# Mutating an antibody Fv against the toxin RelE

The target is the toxin RelE from Lactobacillaceae. The binding site combines a helical face near its N-terminus with two neighboring loops, one largely hydrophobic and the other rich in glycine and serine.

Target sequence: MFDQRTAIALLGLINILENSSSLQDINALMIYNLHKLLGTKKGLYALDIGGRSSSYRLIVRPLDDNEDPTIDSENNLICFYKSIDVIRIEEVSKHYE

Starting Fv: VH: QVQLQESGPGLVKPSETLSLTCTVSGSSLGYYDWHWVRQPPGKGLEGLGVIDDDDSTNYNSALMSRVTISKDNSKSQVSLKMSSLTAADTAVYYCARVDIGYTIGVWGQGTTVTVSS VL: DIQMTQSPSSLSASLGDRVTISCSASQGILTHLNWYQQKPDGTVKLLIYYASYLESGVPSRFSGSGSGTDYTLTISSLQPEDIATYYCQQGLSLPFTFGGGTKLEIK

Folding the sequences together gives this model.
């Protein structure tokens, strides 16, 4: 499953998520490479676990004030990230590309 | 066992460009980020920058206009270039591997660079 | 950039002493803190990552603790080979930054 370094890196990322006011706070750190997923994973976002060269990603779903899934309807990613203070963790995924 | 070996000129003149190479053995360049760190005489460690698997770089803001880090995967080499040298750039220069979890787990031995006329 | 401040800048202690080195960050770093040892010959190695996890091969007399902005490296019983300079480094955000170092000497 995970080696210890990856498990501790995931703990670190969870700690950051729990202590951030919005997704923009995470994006501003730069090292987690927050980005939107496409295709069948529309509406989901990925965060690096343990670095850009790591093969693992944390997959999250932004939620609105009613805790319903939401999207960037205005196509303004920074504003969208600032508006998101609740996410749902969907999975840890092994990223191949 | 992973080994990192810095090489380059020991003495360079002011205003010239420093070019250092880190040769990596026992590890691929992939799956890791690579860091250059320097230490002026009698002073602490100063990070210069990081390059990731996709060749994206992040540089120390005080030095970013003068620093370039690159990789050559076929030669297992990570390179540092620093332009417009002054005496303040005299230091020991280390290359290092950034392991999963943003730790600098493997360090080179360091190479001394003196900037003098 | 996140500023890292170490104290003391130098320290003398006797063999067998308990030694404590402090590291303070300019903002909370959520335990994303690493400790490094630089031997007098210039070789550098990782001791502790994520504030408290011991790197493989590092003697158990080394330990780390802390949270928020304040972190501590402890050597429980000082040995001759521990003569070195110790650096903290934050791994929360790029660029990574180091503390100024603590030079440890044996009385």
């Amino acid at each position: 499953m995970f080696d210890q370094r990856t498990a501790i890196a995931l703990l670190g990322l969870i700690n950051i998520l729990e202590n951030s006011s919005s997704l923009q706070d995470i994006n501003a750190l730069m090292i987690y490479n927050l980005h939107k997923l496409l295709g069948t994973k529309k509406g989901l976002y990925a965060l690096d676990i343990g670095g850009r060269s790591s093969s693992y990603r944390l997959i999250v779903r932004p939620l609105d004030d009613n805790e319903d899934p939401t999207i960037d309807s205005e196509n303004n990613l920074i504003c969208f990230y600032k508006s998101i203070d609740v996410i749902r963790i969907e999975e840890v995924s092994k990223h191949y590309e | 066992q992973v080994q990192l070996q810095e090489s380059g000129p020991g003495l360079v003149k002011p205003s010239e460009t420093l070019s250092l190479t880190c040769t990596v053995s026992g590890s691929s360049l992939g799956y890791y980020d690579w860091h250059w760190v320097r230490q002026p005489p009698g002073k602490g460690l100063e990070g210069l920058g990081v390059i990731d698997d996709d060749d994206s770089t992040n540089y120390n803001s005080a030095l970013m206009s003068r620093v370039t880090i690159s990789k050559d995967n076929s030669k297992s080499q990570v390179s540092l270039k620093m332009s417009s040298l002054t005496a303040a750039d005299t230091a020991v220069y280390y290359c290092a591997r950034v392991d999963i979890g943003y730790t600098i787990g493997v360090w080179g031995q360091g190479t001394t660079v003196t900037v003098s006329s | 950039d996140i500023q890292m401040t170490q104290s003391p800048s130098s320290l003398s202690a006797s063999l067998g002493d308990r030694v404590t080195i402090s590291c303070s960050a300019s903002q909370g770093i959520l335990t994303h803190l690493n400790w490094y040892q630089q031997k007098p010959d210039g070789t550098v190695k990782l001791l502790i990552y994520y504030a408290s996890y011991l790197e493989s091969g590092v003697p158990s007399r080394f330990s780390g603790s802390g949270s928020g902005t304040d972190y501590t490296l402890t050597i429980s019983s000082l040995q001759p080979e521990d003569i070195a300079t110790y650096y903290c480094q934050q791994g929360l955000s790029l660029p990574f930054t180091f503390g100024g170092g603590t030079k440890l000497e044996i009385k």

All structures and binding outcomes here are computed, not measured. Numbering is sequential along each chain. Antibody residues are marked VH or VL, and unmarked residues belong to RelE. Each variant is built on the baseline, the best design so far.

Variant 1. VH glycine 101 goes to serine, VL tyrosine 49 to arginine and VL leucine 92 to glutamine. The glycine hydrogen-bonds to Gly50, backbone to backbone; the tyrosine touches Gln4, Arg5 and Ile8; the leucine meets Ile16 and Leu29. Predicted binding comes out far weaker than the baseline's. No reliable pose emerges, but crowding at Gly50, repulsion from Arg5 and lost hydrophobic contact are all plausible.

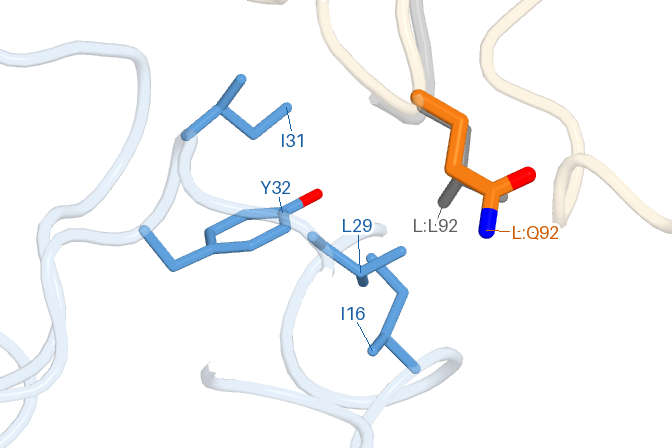
VL leucine 92 to glutamine, overlaid on the baseline pose near Ile16 and Leu29, with the old side chain gray, the new one orange and target residues blue. Dashes in these pictures mark polar contacts in a single prediction; the discussion ignores those that don't recur across predictions.

Variant 2. VH aspartate 54, salt-bridged to Arg52, becomes glutamate, and VH tyrosine 102, which lies against Ile31, Gly50 and Gly51, becomes glycine. The predicted binding outlook is negative. The pose is uncertain; since glutamate keeps the charge, losing the ring seems the likelier cause.

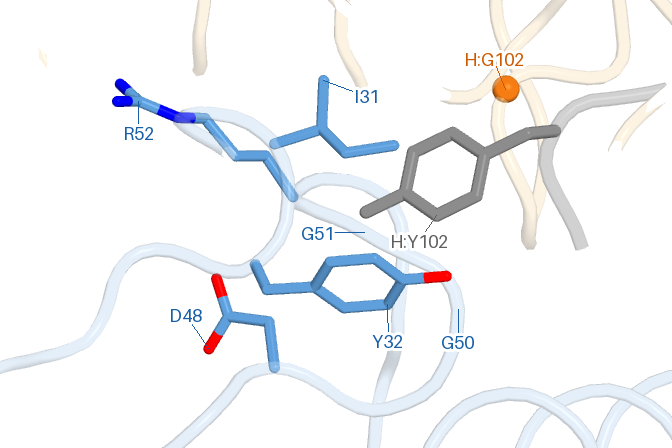
VH tyrosine 102 to glycine, near Ile31, Tyr32, Gly50 and Gly51.

Variant 3. VL tyrosine 50 changes to phenylalanine and VL tyrosine 53 to methionine. Both cover Ile8, and the first also touches Gly12 and hydrogen-bonds to Asn15. In the model, the pair disfavors binding and leaves the placement unresolved. Losing that hydrogen bond or a flat ring over Ile8 could be responsible.

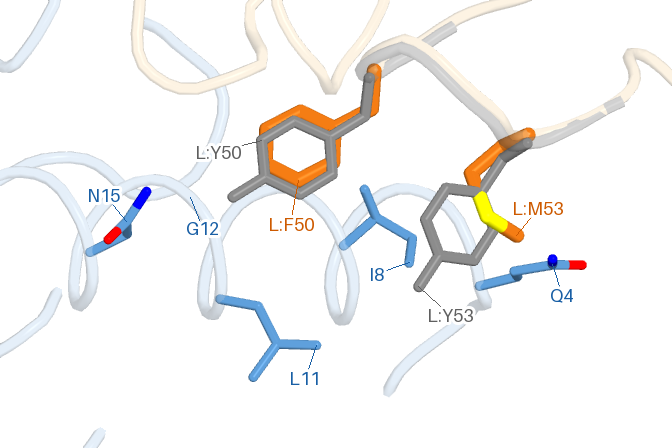
VL tyrosine 50 to phenylalanine and tyrosine 53 to methionine, beside Ile8, Gly12 and Asn15.

Variant 4. VH glycine 101, the backbone partner of Gly50, becomes glutamine, and VL leucine 30, resting on Asn15, Ile16 and Asn19, becomes methionine. Our model estimates that these mutations diminish binding. It finds no dependable pose, perhaps because the close approach to Gly50 leaves little room for a side chain.

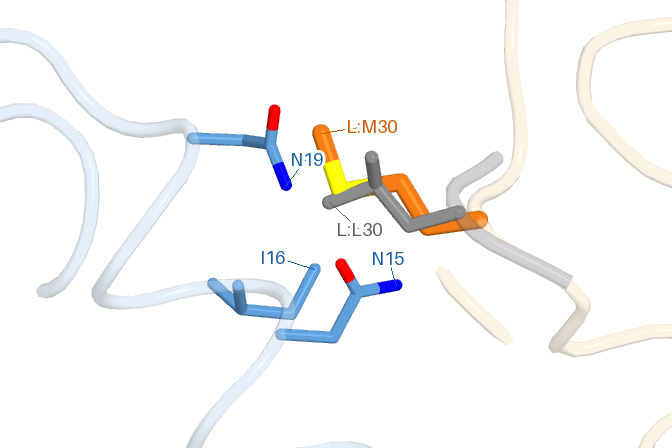
VL leucine 30 to methionine, beside Asn15, Ile16 and Asn19.

Variant 5. VH aspartate 99 goes to asparagine and VL leucine 94 to valine. The aspartate pairs with Arg5, and the leucine contacts Ile31. Against the baseline, predicted binding is weaker. The geometry is unsettled, though asparagine gives up the charge and valine may fall short of Ile31.

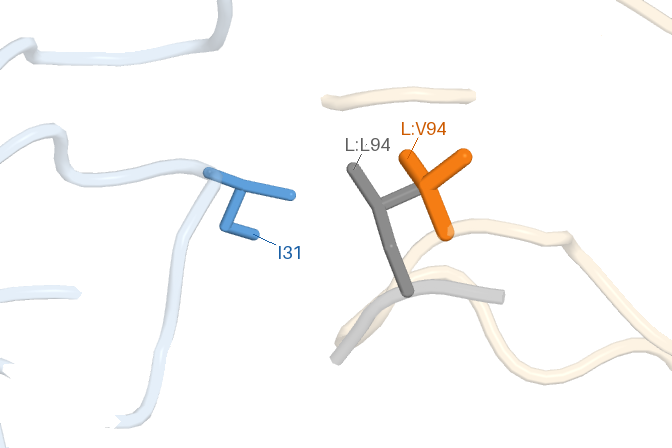
VL leucine 94 to valine, next to Ile31.

Variant 6. VH tyrosine 102 and VL histidine 32 both become phenylalanine. The tyrosine hydrogen-bonds to the Ile31 and Gly51 backbones; the histidine touches Gly12 and Ile16 and hydrogen-bonds to Tyr32. Predicted binding comes out stronger, and this becomes the baseline. Those hydrogen bonds vanish, but both rings keep their packing, and VH Phe102 adds Tyr32. VH Ile100 also gains contacts with Thr6, Ala9 and Ser53, while VL Leu92 loses Leu29. This patch appears to suit nonpolar rings, though neither mutation can be credited alone.

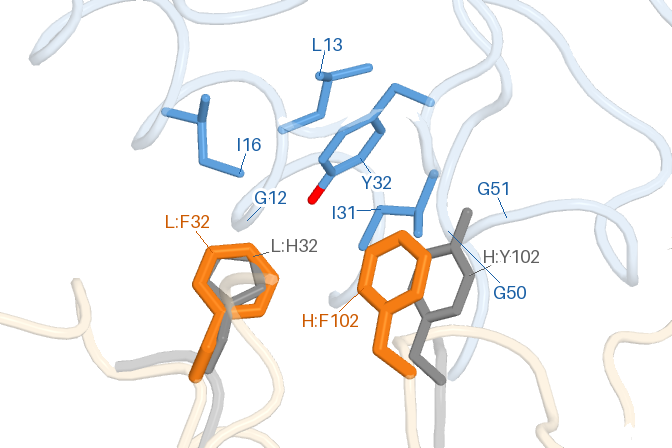
VH tyrosine 102 and VL histidine 32 to phenylalanine, around Gly12, Ile16, Ile31, Tyr32 and Gly50.

Variant 7. VH valine 98, which has no lasting contact with RelE, becomes isoleucine. The computed outlook is neutral, so the baseline stands. Isoleucine also stays clear of the target, which probably explains the result.

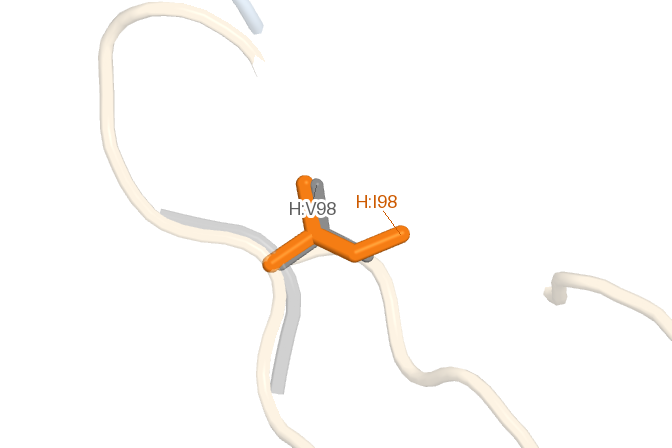
VH valine 98 to isoleucine, with no target residue near enough to show.

Variant 8. VH isoleucine 100 changes to valine and VL tyrosine 50 to tryptophan. The isoleucine spans Arg5, Thr6, Ala9, Gly50 and Ser54; the tyrosine meets Ile8, Leu11, Gly12 and Asn15. Together the mutations are predicted to strongly disfavor binding, with no trustworthy pose. Valine may underfill its space, while tryptophan may fit the helix poorly and miss the Asn15 hydrogen bond.

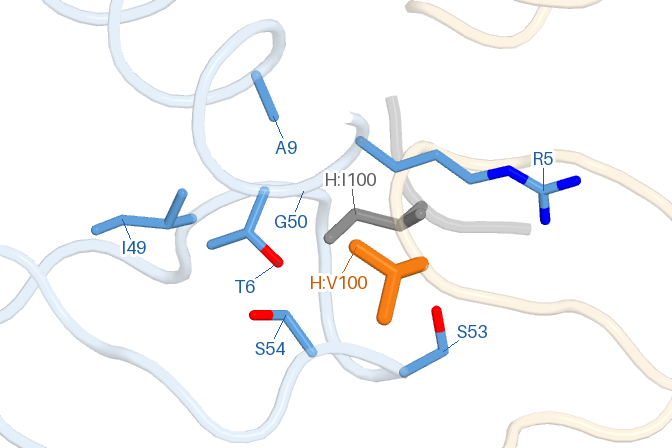
VH isoleucine 100 to valine, among Arg5, Thr6, Ala9, Gly50 and Ser54.

Variant 9. VH isoleucine 100 becomes lysine, VH glycine 101 histidine and VL phenylalanine 32 isoleucine. The VH pair sits at Arg5 and Gly50, and the phenylalanine covers Gly12 and Ile16. Our model estimates greatly diminished binding and cannot settle the complex. Positive charge near Arg5, bulk at Gly50 and a missing ring could each contribute.

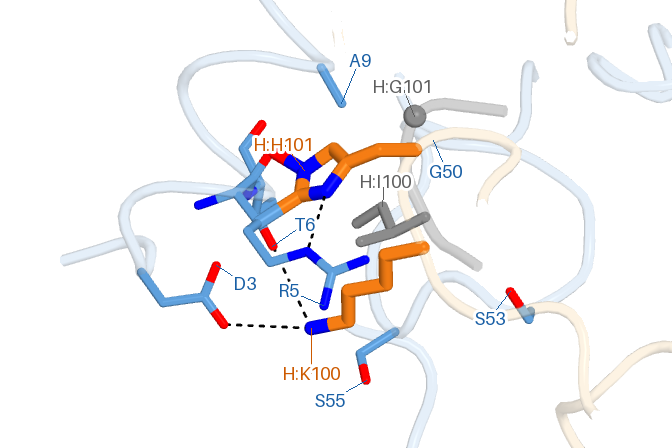
VH isoleucine 100 to lysine and glycine 101 to histidine, near Arg5, Ala9, Gly50 and Ser53.

Variant 10. VL phenylalanine 32, over Gly12 and Ile16, and VL leucine 94, against Ile31, both become proline. Relative to the baseline, predicted binding is far weaker. The pose is undetermined, but proline shortens both side chains and may distort their loops.

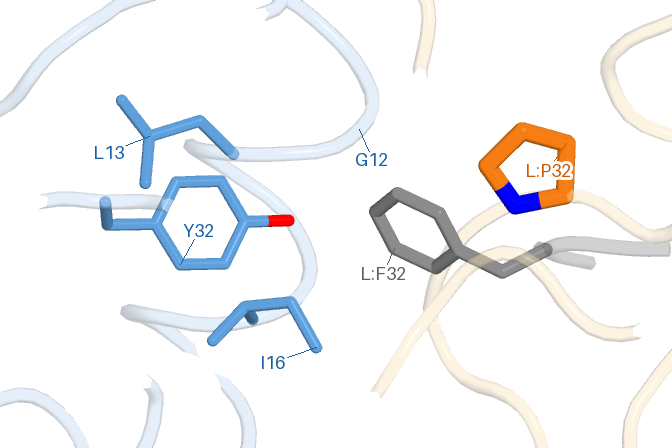
VL phenylalanine 32 to proline, facing Gly12, Leu13, Ile16 and Tyr32.

Variant 11. VL threonine 31, which grazes Asn15, becomes valine, and VL tyrosines 50 and 53, both on Ile8, become tryptophan. Modelled binding comes out far weaker, without a clear placement. The larger rings may not fit against the helix.

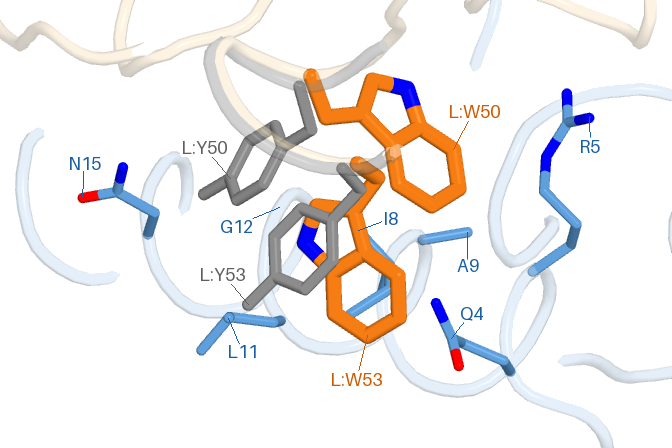
VL tyrosines 50 and 53 to tryptophan, overlaid on the baseline pose by Ile8, Leu11, Gly12 and Asn15.

Variant 12. VL tyrosine 49, a framework residue lying against Arg5 and Ile8, goes to arginine on its own. The predicted outlook is negative. Arginine keeps both contacts but brings its positive charge close to Arg5. VH Ile100 and VH Thr103 lose their hydrogen bonds to Arg5, although VH Asp99 gains a salt bridge with it. Repulsion probably disturbs this network.

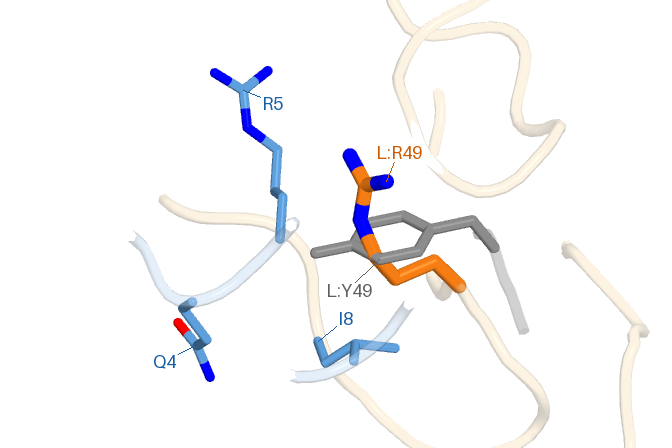
VL tyrosine 49 to arginine, beside Gln4, Arg5 and Ile8.

Variant 13. VH aspartate 33, which only brushes Arg52 in this baseline, becomes leucine. The mutation is predicted to favor binding and is carried forward. Leucine makes no persistent contact with RelE, so the contacts do not explain the gain.

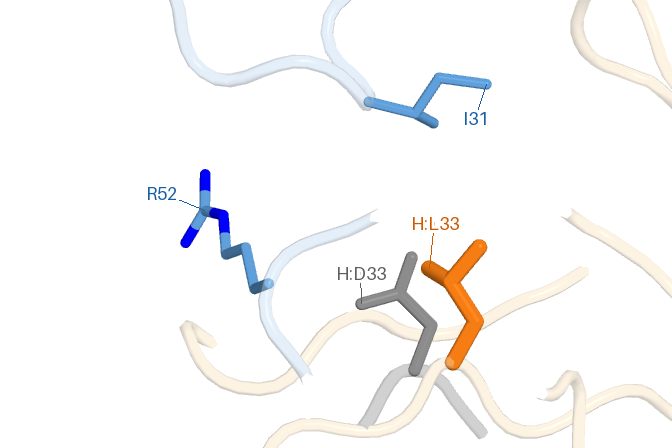
VH aspartate 33 to leucine, with Ile31 and Arg52.

Variant 14. VL threonine 31 becomes serine and VL serine 93 becomes lysine. The old residues lightly touch Asn15 and Leu29, respectively. Our model estimates that the pair boosts binding, and both join the baseline. VL Ser31 stays off the target, while VL Lys93 settles against Leu29. Its long hydrocarbon stem may help, though the mutations are not tested separately.

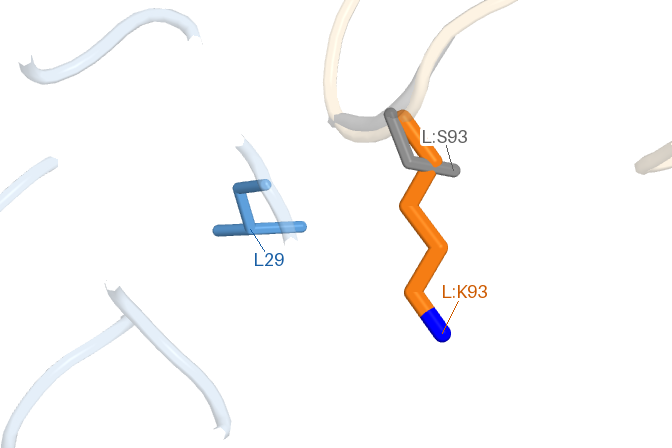
VL serine 93 to lysine, next to Leu29.

Variant 15. VH aspartate 54 goes to glutamate, VL glycine 91 to asparagine and VL leucine 92 to tyrosine. In this baseline, only the leucine holds a steady contact, with Ile16. Predicted binding is stronger than the baseline's, and all three are kept. VH Glu54 forms a salt bridge with Arg52, plausibly through its longer reach. VL Tyr92 maintains the Ile16 contact, and VL Asn91 makes no stable one. Their individual contributions are unknown.

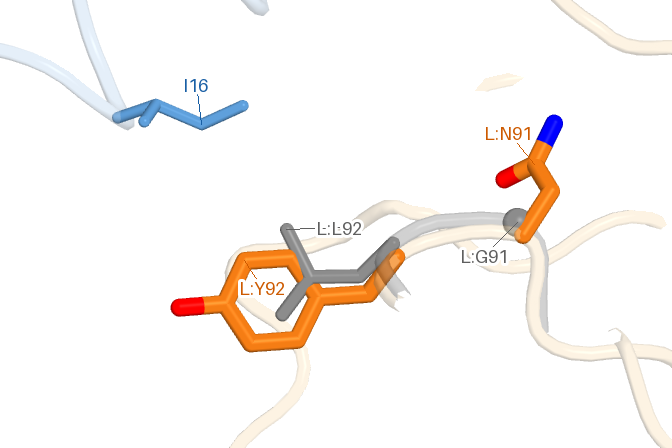
VL leucine 92 to tyrosine and glycine 91 to asparagine, near Ile16.

The best design combines variants 6, 13, 14 and 15. It is predicted to bind far better than the starting Fv, with a confidently modelled interface.

Final Fv: VH: QVQLQESGPGLVKPSETLSLTCTVSGSSLGYYLWHWVRQPPGKGLEGLGVIDDEDSTNYNSALMSRVTISKDNSKSQVSLKMSSLTAADTAVYYCARVDIGFTIGVWGQGTTVTVSS VL: DIQMTQSPSSLSASLGDRVTISCSASQGILSFLNWYQQKPDGTVKLLIYYASYLESGVPSRFSGSGSGTDYTLTISSLQPEDIATYYCQQNYKLPFTFGGGTKLEIK

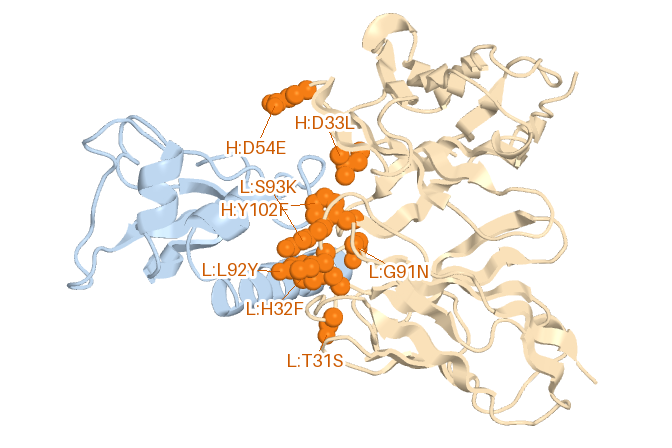
The final complex, with RelE pale blue, the Fv pale orange and side chains that differ from the start as orange spheres.

So what does RelE want? Along the helix, the predictions favor VL tyrosines 49, 50 and 53 over Ile8, with VL Leu30, VL Phe32 and VL Tyr92 around Ile16. The loops suit VH Ile100 and VH Gly101 at Gly50, VH Phe102 and VL Leu94 against Ile31, and a long side chain at VL 93 for Leu29. The arginines take acidic partners: VL Glu55 for Arg5, and VH Asp53 and VH Glu54 for Arg52.

The predictions disfavor positive charge beside Arg5. Less certainly, because these mutations come in groups, they argue against any side chain at VH 101, tryptophan at VL 50, proline at VL 32 or 94, and shrinking VH 100 or 102.